Student: The target is a TPR repeat containing domain protein from Acetobacteraceae: MLLASAERRLGQLDKATQHITLALQRMPDDAAALLERGIIREQVGDATGAKADWQQVLDLSPDSHEADLARQDLAVLAADPDSP

The starting design is a 66-residue minibinder: MTLEEIAKIIAKAYEADKITARKLRKALKSAKGKNKKKIKRDLKHLKYDANLFKEFLKAYKKENSQ

Structure prediction before any mutation:
């Protein structure tokens, strides 16, 4: 997970996607990894996938730091839809 | 991929994170409305990532100093 976050920060989205996918294969319910995949999906234009990942963070770890970030990300996404 | 290669990537990302956070904190001073909310979200993510990068690098150095 952390490597994927670092690769995303460096603009290496293909590598970040590869490594986050492997992390979620090992730990499918890892809230930090789901948060990260949602961010990557938003950056590549997959808003539906991003929303799903962030909602799953809330389902799995509602009181976590990751959930706080996911709620904010969902709120920003809702405020800036592609259509009115 | 070796632990050393991973640590080099994370160190690079940590430095880039700090530069971006500095720029966003400046932009936040004049930001309004929806753009202000996006900057605040981005700053929270940068802080979250930086804390994890910092803790990883600290642990890596400790293990490799002994």
């Amino acid at each position: 997970m952390l490597l994927a976050s670092a690769e995303r920060r460096l603009g290496q989205l293909d590598k970040a996607t590869q490594h986050i996918t492997l992390a979620l294969q090992r730990m499918p319910d890892d809230a930090a990894a789901l948060l990260e995949r949602g961010i990557i999906r938003e950056q590549v234009g997959d808003a539906t996938g991003a929303k799903a990942d962030w909602q799953q963070v809330l389902d799995l770890s509602p009181d976590s730091h990751e959930a706080d970030l996911a709620r904010q990300d969902l709120a920003v996404l809702a405020a800036d839809p592609d259509s009115p | 991929m070796t632990l050393e290669e991973i640590a080099k990537i994370i160190a690079k990302a940590y430095e880039a994170d700090k530069i971006t956070a500095r720029k966003l904190r400046k932009a936040l001073k004049s930001a309004k409305g929806k753009n202000k909310k996006k900057i605040k979200r981005d700053l929270k993510h940068l802080k979250y990532d930086a804390n994890l990068f910092k803790e990883f690098l600290k642990a890596y150095k400790k293990e490799n100093s002994q």

Where do they meet?

Tutor: The binder's first helix and the later part of its second cover target L2, L3, A6 and L10. Binder D17 and D49 form salt bridges with target R9, and D49 also with R8. Along the second helix, binder R41 pairs with target E42 and D73, while binder H45 and Y48 lie against target L35 and L69. All structures and outcomes here are predictions, with no measurements behind them.

Student: How does a mutant with I6->L and K12->R in the first helix fare?

Tutor: It is predicted to be tolerated, without gain, so the start remains the running best. Both substitutions conserve their chemistry: position 6 still touches target L3, and position 12 target L10.

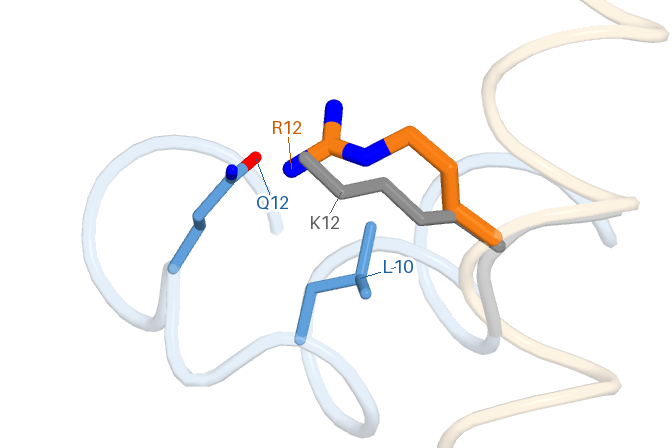
K12->R beside target L10 and Q12, with the old side chain gray, the new one orange and target residues blue. Throughout, dashed lines are the polar contacts of just the one model drawn; some don't hold up in repeat predictions, and the text doesn't count them.

Student: What about I9->W, in the same helix?

Tutor: It comes out behind in the prediction and is dropped. Isoleucine touches target L3, while tryptophan also reaches E7, L10 and Q12. The wider contact doesn't explain the loss, though the bulky ring may fit awkwardly.

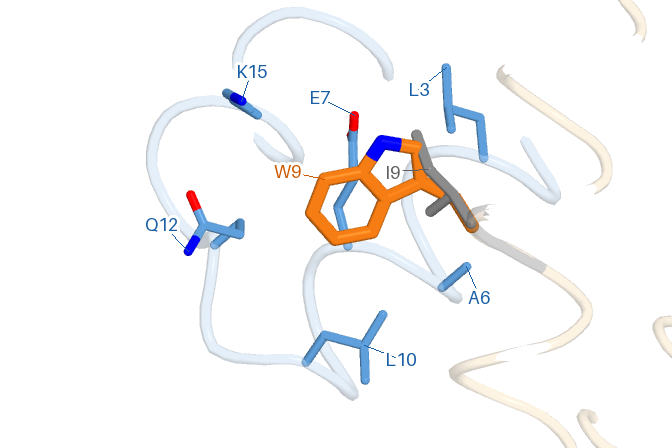
I9->W with target L3, E7, L10 and Q12.

Student: And K34->Y, in the second helix?

Tutor: This mutant is predicted to bind better and becomes the running best. Lysine hydrogen-bonds to the backbone of target A79 and pairs with D80; tyrosine instead lies across target V76, A79, D80 and P81. Covering that largely nonpolar patch seems to outweigh losing those bonds, along with some contacts of binder R41 and H45.

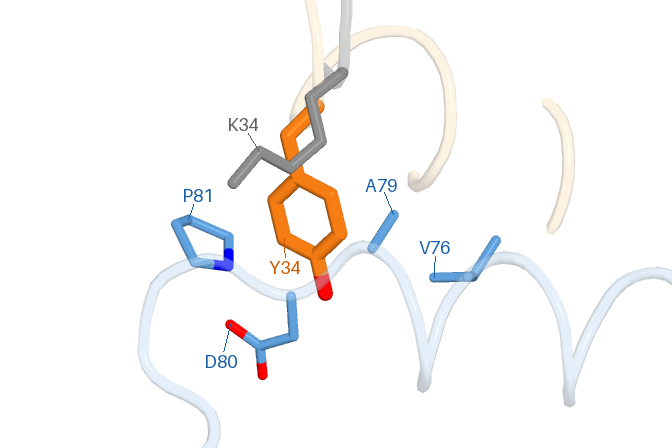
K34->Y with target V76, A79, D80 and P81.

Student: What does K37->M do, a turn further along?

Tutor: It is predicted to be advantageous and is carried forward. Lysine only grazes target V76 and A79, whereas methionine settles against both and A75. An uncharged, flexible chain probably suits these small hydrophobic residues.

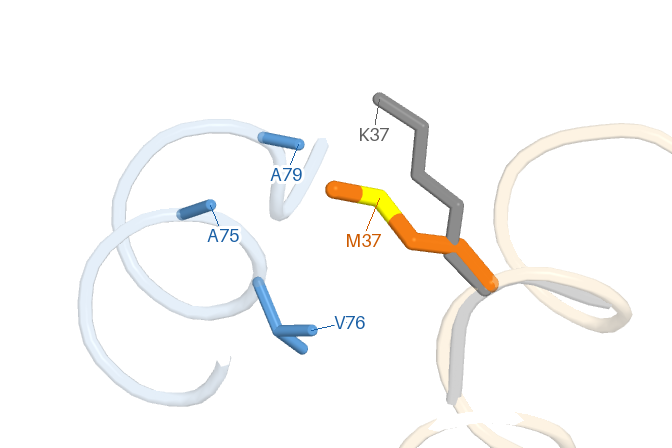
K37->M with target A75, V76 and A79.

Student: Does reversing a charge with K40->E matter?

Tutor: The prediction is essentially unchanged, so lysine stays. Either side chain merely brushes target Q72. Elsewhere, binder D17 gains contact with target R9, and binder M37 loses target A75.

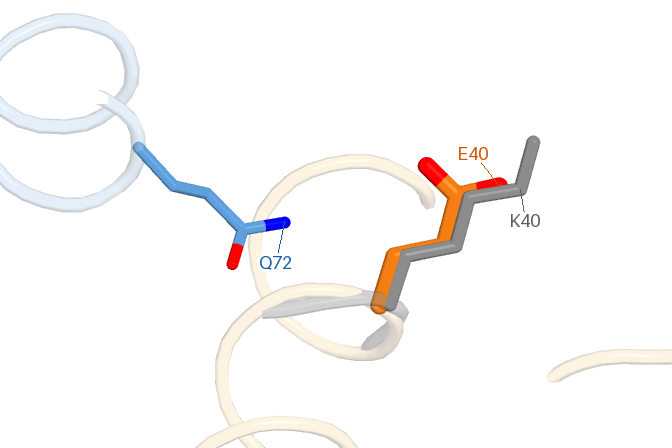
K40->E beside target Q72.

Student: How about H45->W, midway along the second helix?

Tutor: That is predicted to be damaging, and histidine stays. Tryptophan keeps the contact with target I39 and the hydrogen bond to D73, and adds a backbone hydrogen bond to target R9. However, binder M37 loses target A75. The larger ring may shift the helix, but the contacts don't settle the cause.

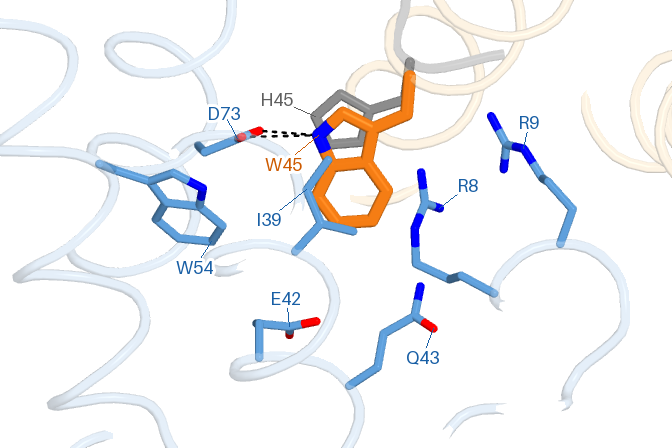
H45->W with target R9, I39, E42 and D73.

Student: And F53->W, further down that helix?

Tutor: It comes out level in the prediction and isn't kept. Both rings cover target L2, S5, A6 and R9, and tryptophan's extra hydrogen bond to S5 brings no evident benefit.

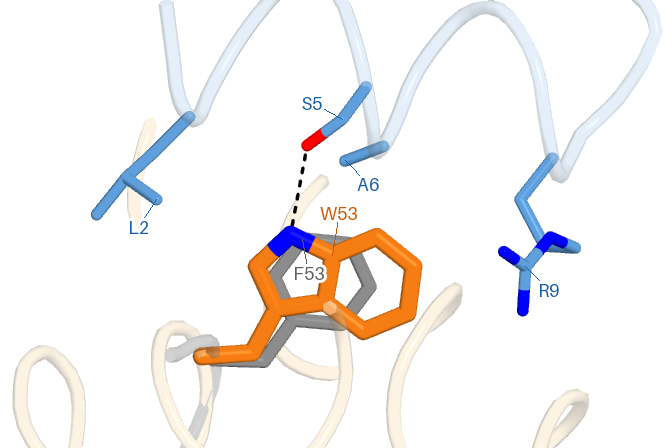
F53->W with target L2, S5, A6 and R9.

Student: What happens with the reversal Y34->K?

Tutor: The mutant is predicted to bind worse, so tyrosine remains. Lysine regains the hydrogen bond to target A79's backbone but gives up V76, D80 and P81, and binder M37 loses target A75. Even a new salt bridge from binder K38 to target D80 doesn't compensate, which supports the value of the ring's broad coverage.

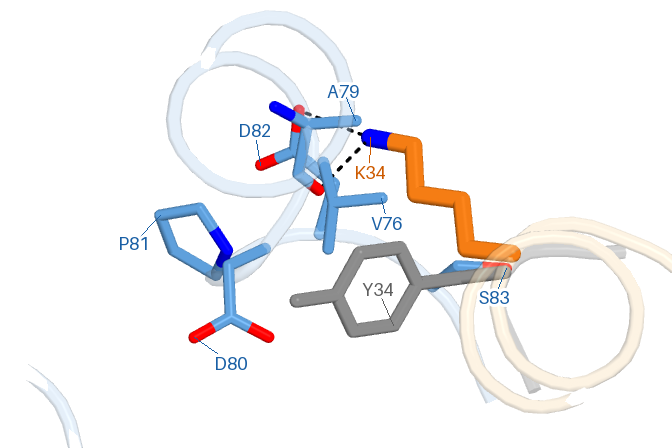
Y34->K with target V76, A79, D80 and P81.

Student: What about A27->E in the first helix with K58->D in the second?

Tutor: The pair comes out ahead in the prediction and joins the running best. Neither position has lasting contact with the target before or after, although binder H45 regains target L35. Reducing this lysine-rich binder's positive charge might help, but neither substitution can be credited alone.

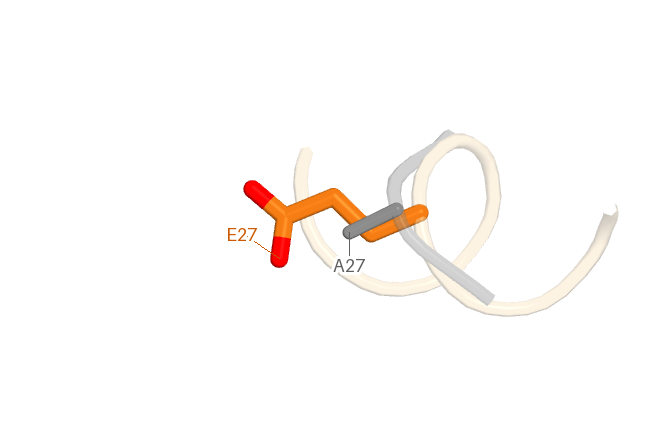
A27->E, with no target residue near enough to draw.

Student: And K12->I with K44->H, again one in each helix?

Tutor: Predicted binding hardly moves, and neither is adopted. Position 12 still touches target L10. At 44, histidine keeps target Q72, hydrogen-bonds to it and adds L69, while binder H45 loses packing against target L35 and D73. Gains and losses may cancel.

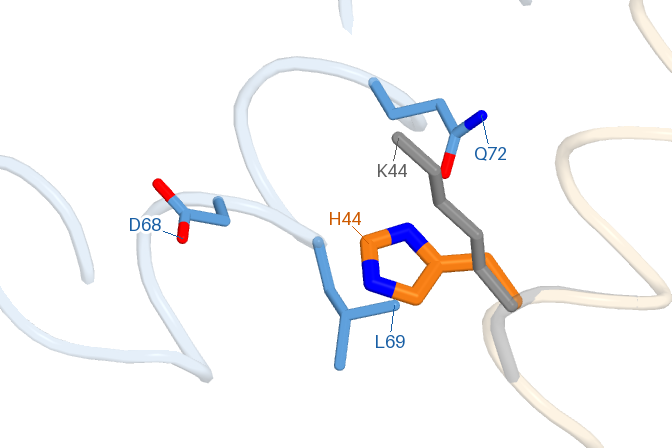
K44->H with target D68, L69 and Q72.

Student: How do A13->G in the first helix and L52->H in the second fare?

Tutor: Together they are predicted to be advantageous, giving a new running best. Glycine largely gives up alanine's contact with target A6 and L10, while histidine touches target L2 as leucine does. These contacts don't explain the gain, and the two contributions can't be separated.

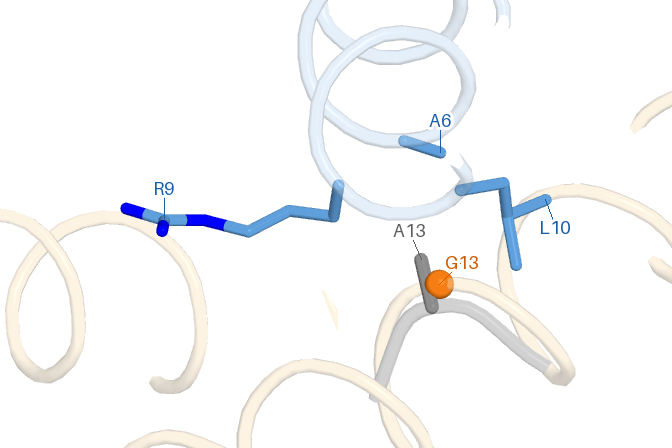
A13->G with target A6, R9 and L10.

Student: What does shortening a side chain with I9->V do?

Tutor: It is predicted to be tolerated, leaving the running best as it is. Valine still reaches target L3, so isoleucine's extra carbon seems dispensable.

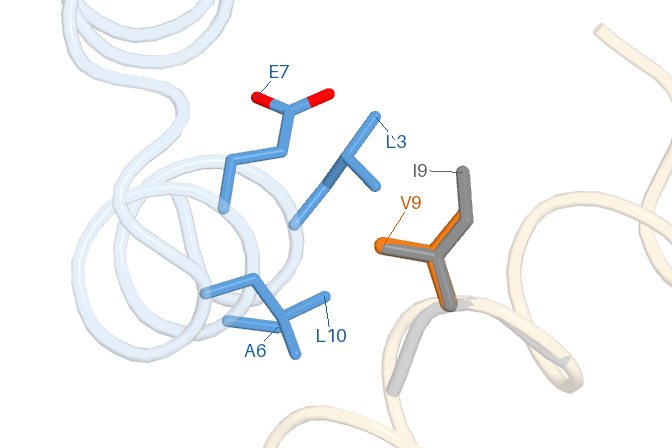
I9->V with target L3, A6, E7 and L10.

Student: And N35->S, early in the second helix?

Tutor: The prediction is about the same, and asparagine stays. Neither residue steadily engages the target.

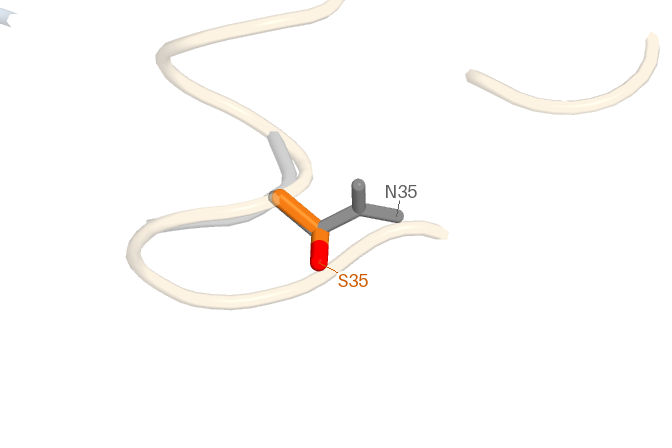
N35->S, with no target residue within drawing range.

Student: What if position 9 turns polar, with I9->T?

Tutor: That is predicted to be neutral and isn't retained. Threonine, branched like isoleucine and valine, still touches target L3. Given tryptophan's result, compactness may matter more here than strict hydrophobicity.

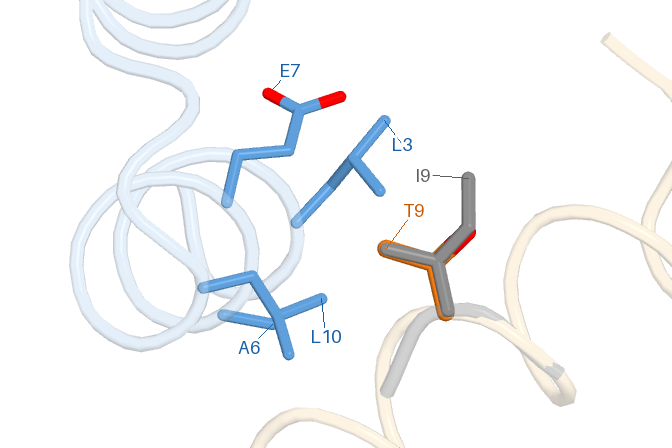
I9->T with target L3, A6, E7 and L10.

Student: How about S65->N, in the binder's tail?

Tutor: It makes no appreciable difference to the prediction, so serine remains. Neither side chain holds a contact with the target.

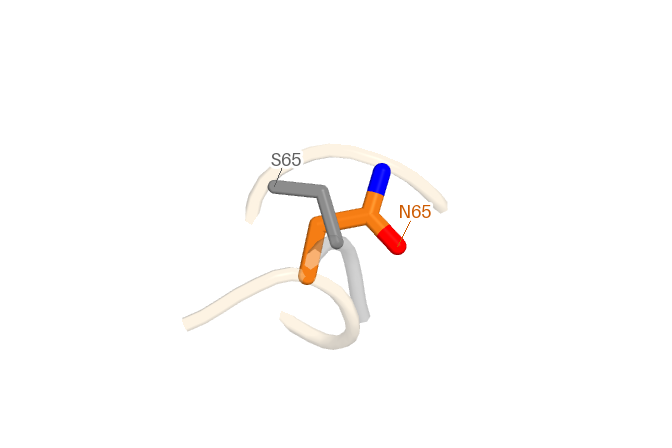
S65->N, with no target residue close enough to show.

Student: What does adding a hydroxyl with F53->Y do?

Tutor: This mutant comes out behind in the prediction and is set aside. Tyrosine gains hydrogen bonds to target S5 and the backbone of S5 and A6, but loses phenylalanine's contact with target R9. Binder R41 also loses its salt bridge to target D73. Since tryptophan bonds to target S5 harmlessly while keeping R9, those losses are a likelier cause than polarity alone.

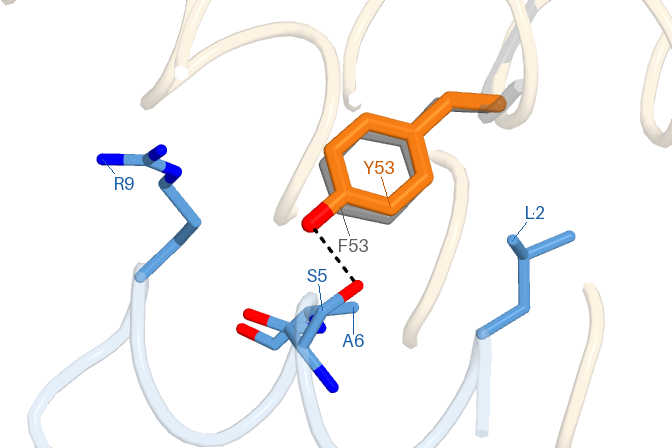
F53->Y with target L2, S5, A6 and R9.

Student: And K40->E on the present running best?

Tutor: Once more it is predicted to be tolerated, and it isn't kept. Both side chains only skim target Q72, which probably leaves the charge little to do.

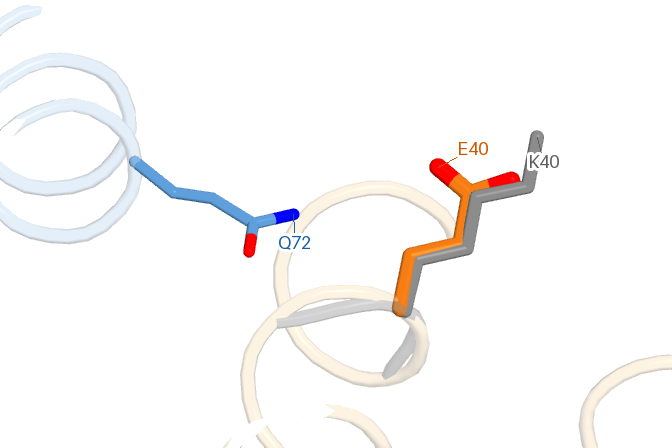
K40->E next to target Q72.

Student: Which design is best overall?

Tutor: The one carrying A13->G, A27->E, K34->Y, K37->M, L52->H and K58->D. It is predicted to bind far better than the start, with a confidently modelled interface: MTLEEIAKIIAKGYEADKITARKLRKELKSAKGYNKMKIKRDLKHLKYDANHFKEFLDAYKKENSQ

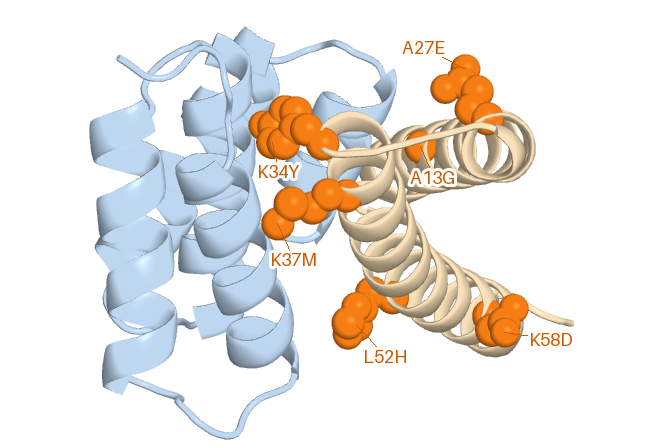
The final complex, with the target pale blue, the binder pale orange and side chains that differ from the start as orange spheres.

Student: So what does this target want from a binder?

Tutor: Most clearly, the predictions favor an aromatic ring at binder position 34 and a hydrophobic chain at 37, in place of lysines, covering target A75, V76, A79 and P81. They also favor E27 with D58, and G13 with H52, in the binder, though only as pairs.

The favored design keeps a charge-matched center, untested by substitution: binder R41 against target E42 and D73, and binder D17 and D49 against the target's R8 and R9 patch. Binder H45 and Y48 combine packing with hydrogen bonds to target D73 and E66, respectively. Around target L2 and L3, phenylalanine or tryptophan suits binder position 53, and a compact branched residue suffices at 9.

The predictions argue against tryptophan at binder positions 9 and 45 and tyrosine at 53, even though each adds contacts or hydrogen bonds.